# Mutating a nanobody against an actinomycete response regulator

The starting design is a nanobody with no reliably predicted position on its target, a response regulator transcription factor from Actinomycetes (possibly a single domain of it). Every structure and change in binding here is computed, not measured.

Target: ATPAGNRARELARLAGQRSPGSTTGGQVELTAREREVARLAAQGLRTRDIAGRLRVSPRTVDTHLAHIYGKLGVSSRVELVRLLSVAP

Starting nanobody: QVQLQESGGGLVQPGGSLRLSCAASGSIANVLRVGWYRQAPGKQREPVAISVLNLLESYAEPVKGRFTISRDNAQNKVYLQMNSLKPEDTAVYYCWLQASPTAPPSWGQGTQVTVSS

Structure prediction before any mutation:
Amino acid sequence: ATPAGNRARELARLAGQRSPGSTTGGQVELTAREREVARLAAQGLRTRDIAGRLRVSPRTVDTHLAHIYGKLGVSSRVELVRLLSVAP
Amino acid sequence: QVQLQESGGGLVQPGGSLRLSCAASGSIANVLRVGWYRQAPGKQREPVAISVLNLLESYAEPVKGRFTISRDNAQNKVYLQMNSLKPEDTAVYYCWLQASPTAPPSWGQGTQVTVSS
Repeated sequence: ATPAGNRARELARLAGQRSPGSTTGGQVELTAREREVARLAAQGLRTRDIAGRLRVSPRTVDTHLAHIYGKLGVSSRVELVRLLSVAP
Repeated sequence: QVQLQESGGGLVQPGGSLRLSCAASGSIANVLRVGWYRQAPGKQREPVAISVLNLLESYAEPVKGRFTISRDNAQNKVYLQMNSLKPEDTAVYYCWLQASPTAPPSWGQGTQVTVSS
């Protein structure tokens, strides 16, 4: 990306991302909604099923998953499920 | 390193109950896994109950329905409620946590549980 594109993207990200789950600065702490999404994903529910269960859009679930990935240091749903496995 | 100290072990009759407590020296709110392992005489240490992010719990088959793990993040404590105890539950019970996937686990010193008439 060009320098001008990076600046515009950076400003849009900052303007659009007030982080309610991180207002206290806890980067590892999941919000209540993020915890519920993570729990359902770890049980094997697909995005559509999670969305139905929580009565939100699939896009909203994907947004929660992206935040969960960032907070837990994983890059995929496979990694998330493996991380949340109860077998060490 | 978070320090862990178990309490609540002791001698109990078959069919009885005990509640184990584990006090952590620091916050457990962001800890990936916390749980309980046990080691019976002559056996390998084995998992008993594990809680992942206070979202999922898993129990060893011999304890399902009888044992319940819980935690109190405000007090930095983890509990194991043990009901309907059997002689085969006799073991040293260890509190255990793993802060992140790459961190080495932390262990408590253990508390003895003896189920005997």

Numbering runs sequentially along each chain, without an antibody scheme. Each variant is built on, and compared with, the incumbent, the best design so far. Mutations are always in the nanobody.

## Leu32→Phe

Leu32, in CDR1, has no assignable partner yet. What does an aromatic ring do here?

Prediction: The variant scores about level with the starting design, which remains the incumbent. Extra hydrophobic bulk leaves the pose unresolved.

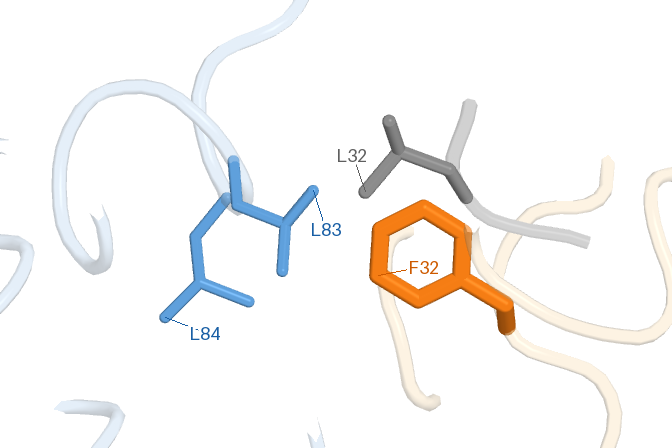
Leu32→Phe near target Leu83 and Leu84, with the old side chain gray, the new one orange and target residues blue. These views use one predicted model apiece and draw its polar contacts as dashes; the text goes by what most predictions agree on, which may be fewer bonds.

## Arg33→Gly and Asn54→Gly

Neither Arg33 in CDR1 nor Asn54 in CDR2 has known contacts. What if both lose their side chains?

Prediction: Computed binding is weaker, and the pose stays uncertain. Glycines may loosen the loops, but no contacts are available to support that explanation.

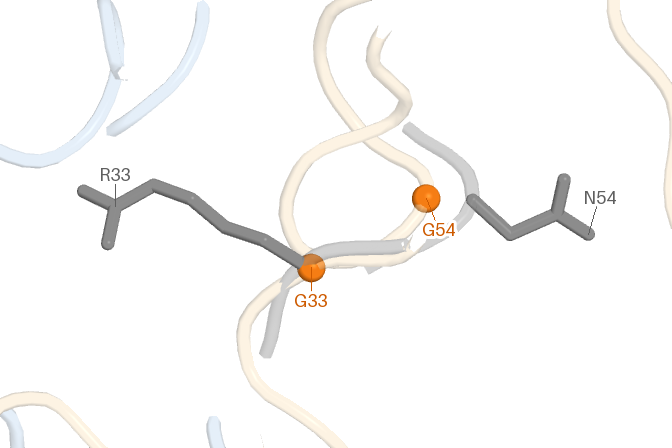
Arg33→Gly and Asn54→Gly, with no target residue close enough to draw.

## Arg33→Leu and Ile50→Leu

Ile50, in CDR2, is as unplaced as Arg33. How does leucine fare at both positions?

Prediction: This pair scores below the incumbent. It removes a charge and moves a hydrophobic branch, but without a dependable pose the cause is unclear.

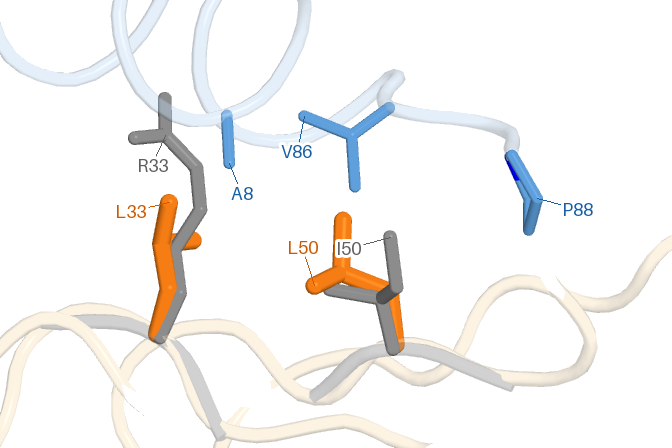
Arg33→Leu and Ile50→Leu with target Ala8, Val86 and Pro88.

## Leu32→Ile and Arg33→Asp

These CDR1 neighbors still lack defined partners. What follows from reshaping the first and reversing the second's charge?

Prediction: The change is computed to be unfavorable. No settled interface emerges to show which mutation matters.

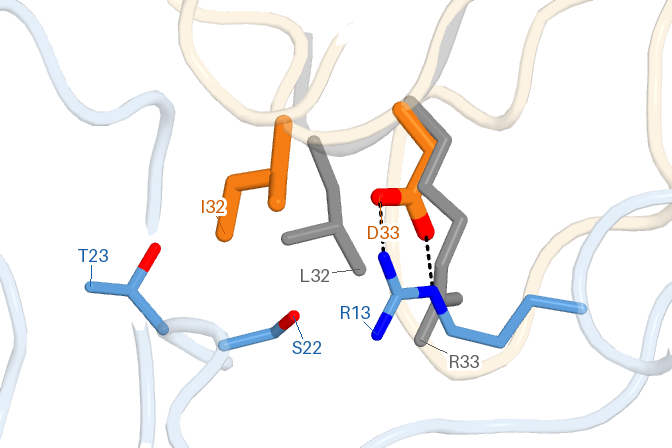
Leu32→Ile and Arg33→Asp with target Arg13, Ser22 and Thr23.

## Leu32→Asp and Arg33→Leu

What if the same unplaced pair takes an acid at 32 and a hydrophobe at 33?

Prediction: The result is a predicted loss, again with an uncertain pose. Arg33 may be useful, since every variant lacking it has fallen behind, though always with a second mutation.

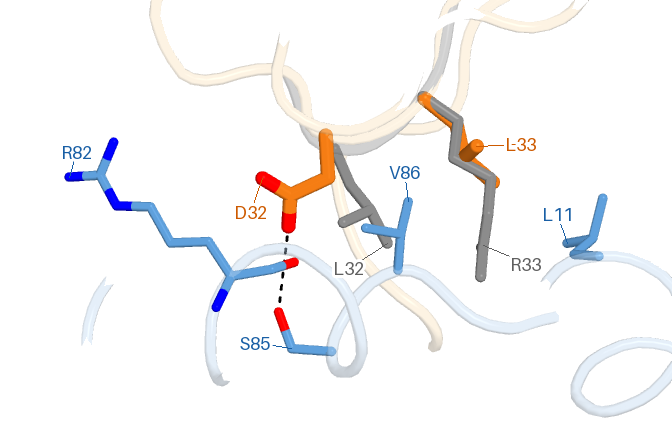
Leu32→Asp and Arg33→Leu with target Leu11, Arg82, Ser85 and Val86.

## Leu55→Phe

Leu55, in CDR2, has no established contact. How does a larger, flatter side chain fare?

Prediction: The variant scores above the starting design and becomes the incumbent, now with a credible pose. Phe55 rests against target Leu30, Arg35 and Ala38, and its backbone hydrogen-bonds to target Arg39. The ring probably suits this patch because the leucine, the alanine and the arginine's carbon stem all offer nonpolar surface.

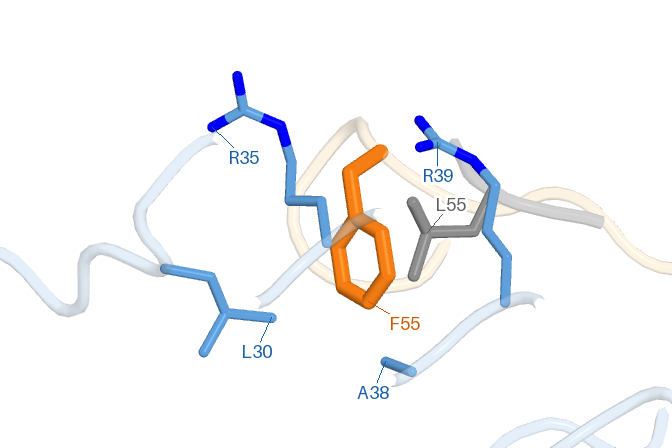
Leu55→Phe with target Leu30, Arg35, Ala38 and Arg39.

## Asn30→Thr and Phe55→Asp

Asn30, in CDR1, hydrogen-bonds to the backbone of target Gly26, while Phe55 covers the patch around target Leu30. What do threonine and aspartate do in their place?

Prediction: Computed binding hardly changes, and the incumbent stays. Thr30 makes no lasting contact. Asp55 hydrogen-bonds to the backbone of target Leu30 but lies near the like-charged target Glu29. Nanobody Leu53 leaves target Val28, while nanobody Leu56 moves onto target Leu30 and Arg35, perhaps compensating for the missing ring.

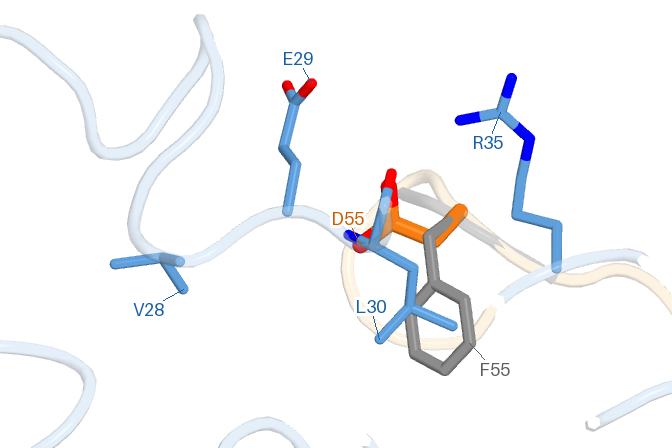
Phe55→Asp with target Val28, Glu29, Leu30 and Arg35.

## Leu32→Thr and Pro101→Val

Leu32 leans on target Leu83, and Pro101 in CDR3 grazes target Leu72, Gly73 and Leu83. What happens with β-branched residues at both?

Prediction: The variant scores below the incumbent, and its pose becomes uncertain. Threonine offers less hydrophobic surface and valine lacks proline's rigidity, so either could be responsible.

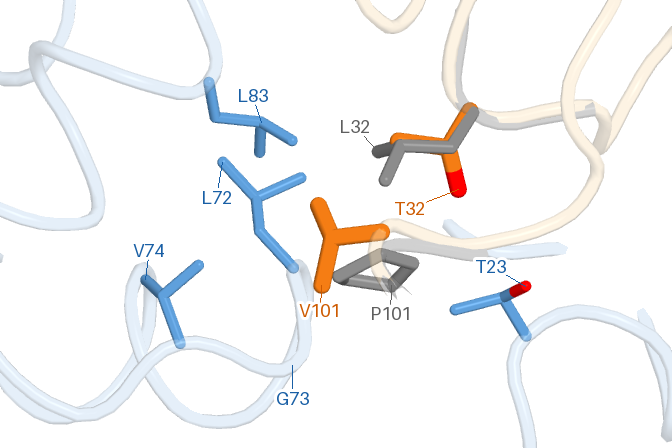
Leu32→Thr and Pro101→Val with target Leu72, Gly73, Val74 and Leu83.

## Val52→Trp and Ala99→His

Val52 in CDR2 touches target Leu84, whereas Ala99 in CDR3 has no regular partner. How do two bulky rings fare?

Prediction: Modelled binding weakens, and the nanobody has no clear placement. Tryptophan may be too large for valine's spot, although histidine could also contribute.

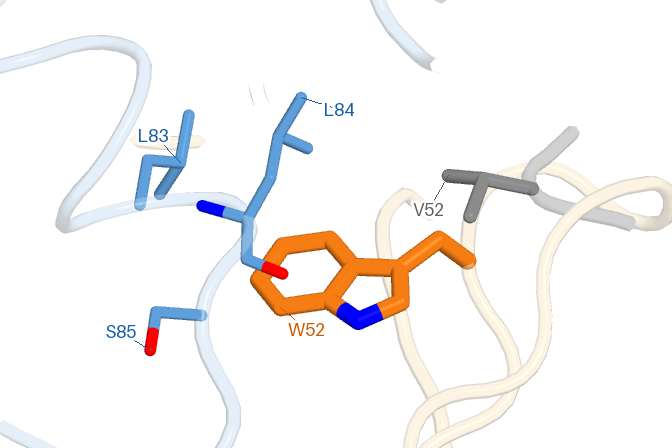
Val52→Trp with target Leu83, Leu84 and Ser85.

## Arg33→Asp and Phe55→Tyr

Arg33 lies against target Leu83 and hydrogen-bonds to the backbone of target Leu83 and Ser85. Phe55 sits by target Leu30, Arg35 and Ala38. What comes of reversing the charge and adding a hydroxyl to the ring?

Prediction: There is a large predicted loss, and the pose is no longer reliable. Aspartate cannot donate hydrogen bonds to backbone carbonyls as arginine can, a plausible cause, but tyrosine's effect cannot be separated.

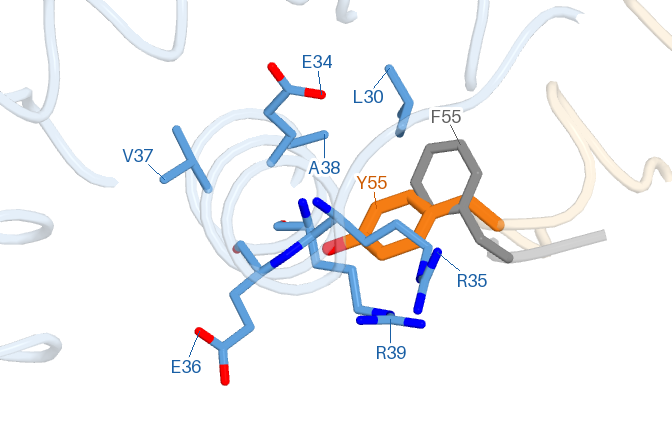
Phe55→Tyr with target Leu30 and the stretch from Glu34 to Arg39.

## Ile50→Met and Ser58→Asn

In CDR2, Ile50 contacts target Leu84, Ser85 and Val86, and Ser58 touches target Val86. What do longer side chains do here?

Prediction: The variant scores far above the incumbent and replaces it. Met50 lies along target Ser85 and Val86, and Asn58 hydrogen-bonds to the backbone of target Leu84. Nanobody Arg33 switches a backbone bond from target Ser85 to Val86, and framework Tyr37 gains one to target Pro88. Flexible methionine and a longer-reaching amide may together seat the target's C-terminal tail better.

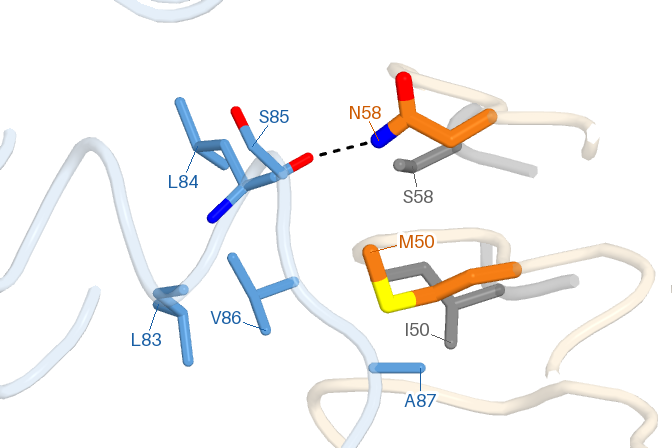
Ile50→Met and Ser58→Asn with target Leu83 through Ala87.

## Leu53→Lys and Phe55→Ile

Leu53, in CDR2, nestles against target Val28 and Leu72. Phe55 contacts target Leu30, Arg35, Ala38 and Arg39. What if the first becomes charged and the second smaller?

Prediction: Computed binding is much weaker. The pose shifts, with Lys53 hydrogen-bonding to the backbone of target Leu72. Ile55 touches target Leu30 and Leu72, and its backbone bond moves from target Arg39 to Arg35. Nanobody Trp96 and Pro101 also lose contacts. The new bonds apparently do not repay the disrupted hydrophobic packing.

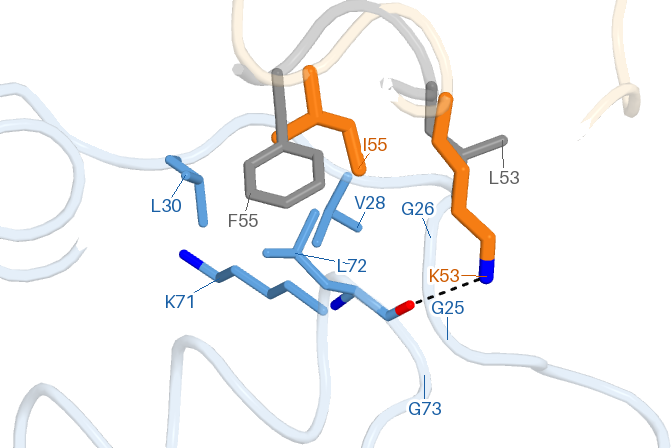
Leu53→Lys and Phe55→Ile with target Val28, Leu30 and Leu72, the old binder overlaid on the new pose.

## Leu53→Lys and Asn54→Asp

Leu53 bridges target Val28 and Leu72, while Asn54 makes no persistent contact. How do adjacent opposite charges fare?

Prediction: They are computed to be strongly unfavorable. Lys53 keeps target Val28 but loses Leu72, and Asp54 only brushes target Arg35. Nanobody Tyr37 loses its bond to target Pro88. Charge may suit this hydrophobic loop poorly, though the pair does not show which one matters.

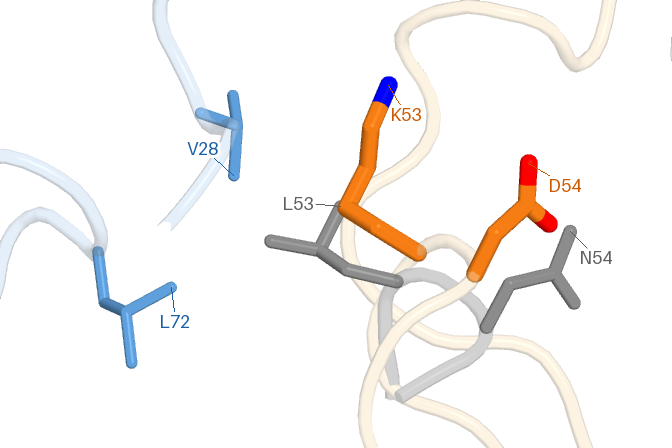
Leu53→Lys and Asn54→Asp with target Val28 and Leu72.

## Asn30→Leu and Asn58→Thr

Asn30 skims target Gly26, Gln27 and Val28, and Asn58 bonds to the backbone of target Leu84. What if both amides are replaced?

Prediction: The variant scores far below the incumbent. Leu30 of the nanobody only grazes target Val28, and Thr58 makes faint contact with target Leu84, Ser85 and Val86. Threonine is probably too short to keep the hydrogen bond, though the leucine may share the cost.

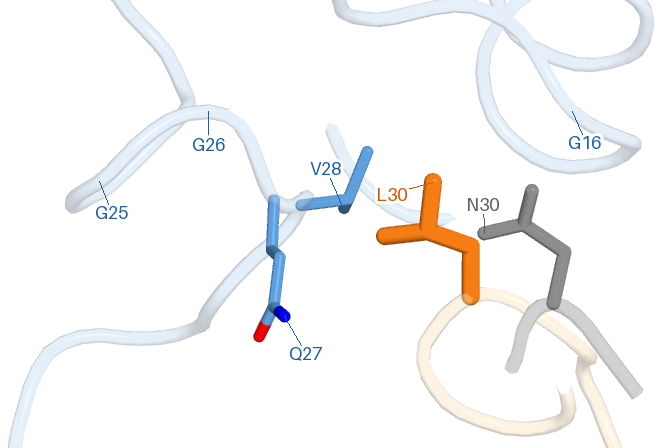
Asn30→Leu with target Gly26, Gln27 and Val28.

## Asn30→Lys and Arg33→Phe

Asn30 lightly touches the loop around target Gln27, while Arg33 bonds to the backbone of target Leu83 and Val86. What do lysine and phenylalanine bring?

Prediction: Modelled binding drops sharply, and no dependable pose remains. A phenyl ring cannot make arginine's hydrogen bonds, which is a likely reason, although lysine's part is unknown.

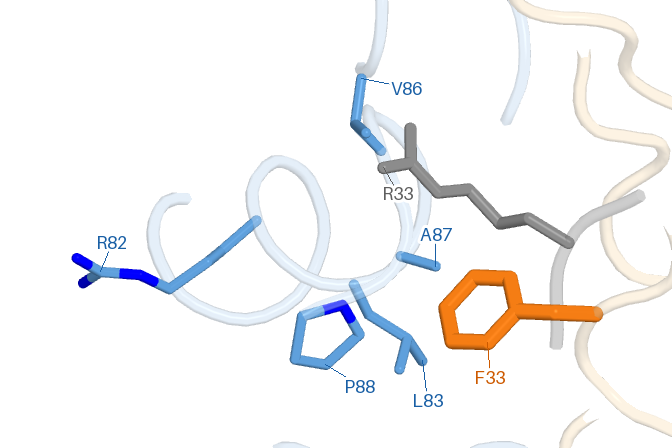
Arg33→Phe with target Arg82, Leu83, Val86, Ala87 and Pro88.

## Asn54→Asp

Asn54 has no steady partner on the target. What does swapping its amide for an acid do alone?

Prediction: The predicted loss is large. Asp54 finds no partner either, but the pose shifts and nanobody Pro101 leaves target Gly73 and Val74. Direct contacts do not explain this; asparagine may help shape CDR2. This mutation could by itself account for the result of its earlier pairing with Leu53→Lys.

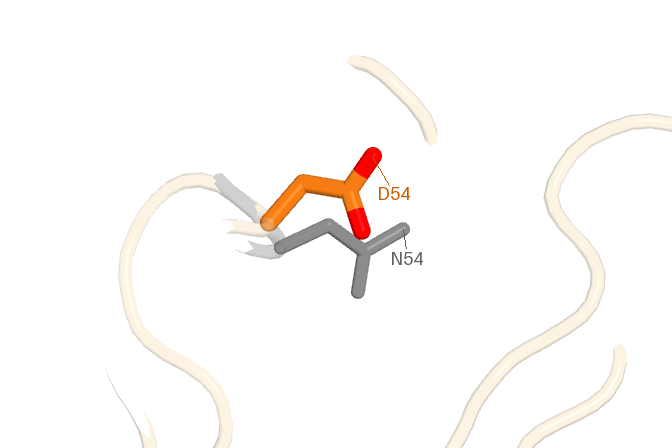
Asn54→Asp, with no target residue near enough to draw.

## Leu56→Tyr and Ser100→Gly

Leu56 in CDR2 touches target Leu84, and Ser100 in CDR3 has no lasting contact. What comes of enlarging one and trimming the other?

Prediction: Computed binding is stronger, and the variant becomes the incumbent. Tyr56 keeps target Leu84 and reaches target Arg39 and Ala42, while Gly100 stays out of contact. Nanobody Leu32 and Met50 gain packing partners, and Phe55 and Pro101 lose some. The ring plausibly spans two helical stretches, though glycine may also help by letting CDR3 adjust.

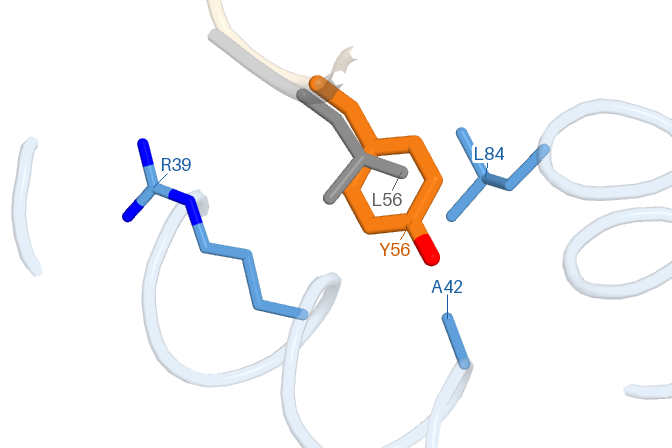
Leu56→Tyr with target Arg39, Ala42 and Leu84.

## The resulting design

The best design overall carries Ile50→Met, Leu55→Phe, Leu56→Tyr, Ser58→Asn and Ser100→Gly. It scores far above the start and has a confidently predicted interface.

Final nanobody: QVQLQESGGGLVQPGGSLRLSCAASGSIANVLRVGWYRQAPGKQREPVAMSVLNFYENYAEPVKGRFTISRDNAQNKVYLQMNSLKPEDTAVYYCWLQAGPTAPPSWGQGTQVTVSS

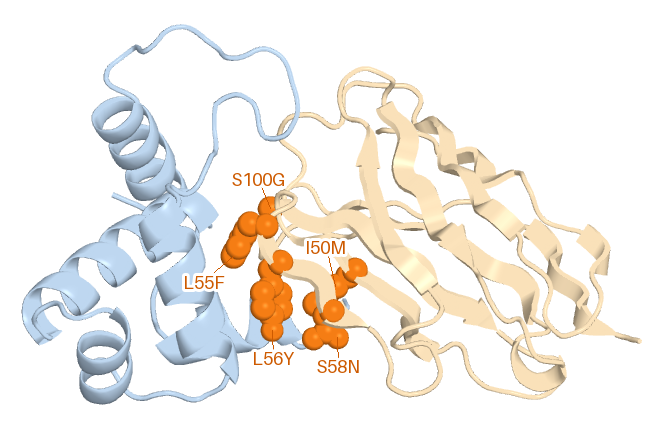
The final complex, with the target pale blue, the nanobody pale orange and mutated side chains as orange spheres.

## What does this target want from a binder?

The predictions favor hydrophobic cover for the target's Val28, Leu30, Leu72, Leu83 and Leu84. Nanobody Leu32, Val52 and Leu53 supply aliphatic packing, while the rings of Phe55 and Tyr56 extend onto the target helix from Arg35 to Ala42. Phenylalanine outscores leucine at 55, although aspartate holds level in one rearranged double variant.

They also favor hydrogen-bond donors for the backbone of the target's C-terminal stretch, supplied by nanobody Arg33, Tyr37 and Asn58. Flexible Met50 lies along that stretch, Trp96 and Pro105 meet target Pro88, and Pro101 covers target Gly73 and Val74.

The clearest thing to avoid is aspartate at nanobody position 54, which is computed to be costly on its own. Replacing Arg33, putting lysine at 53, tryptophan at 52 or threonine at 58, and making 32 polar all accompany predicted losses, but only in paired mutations.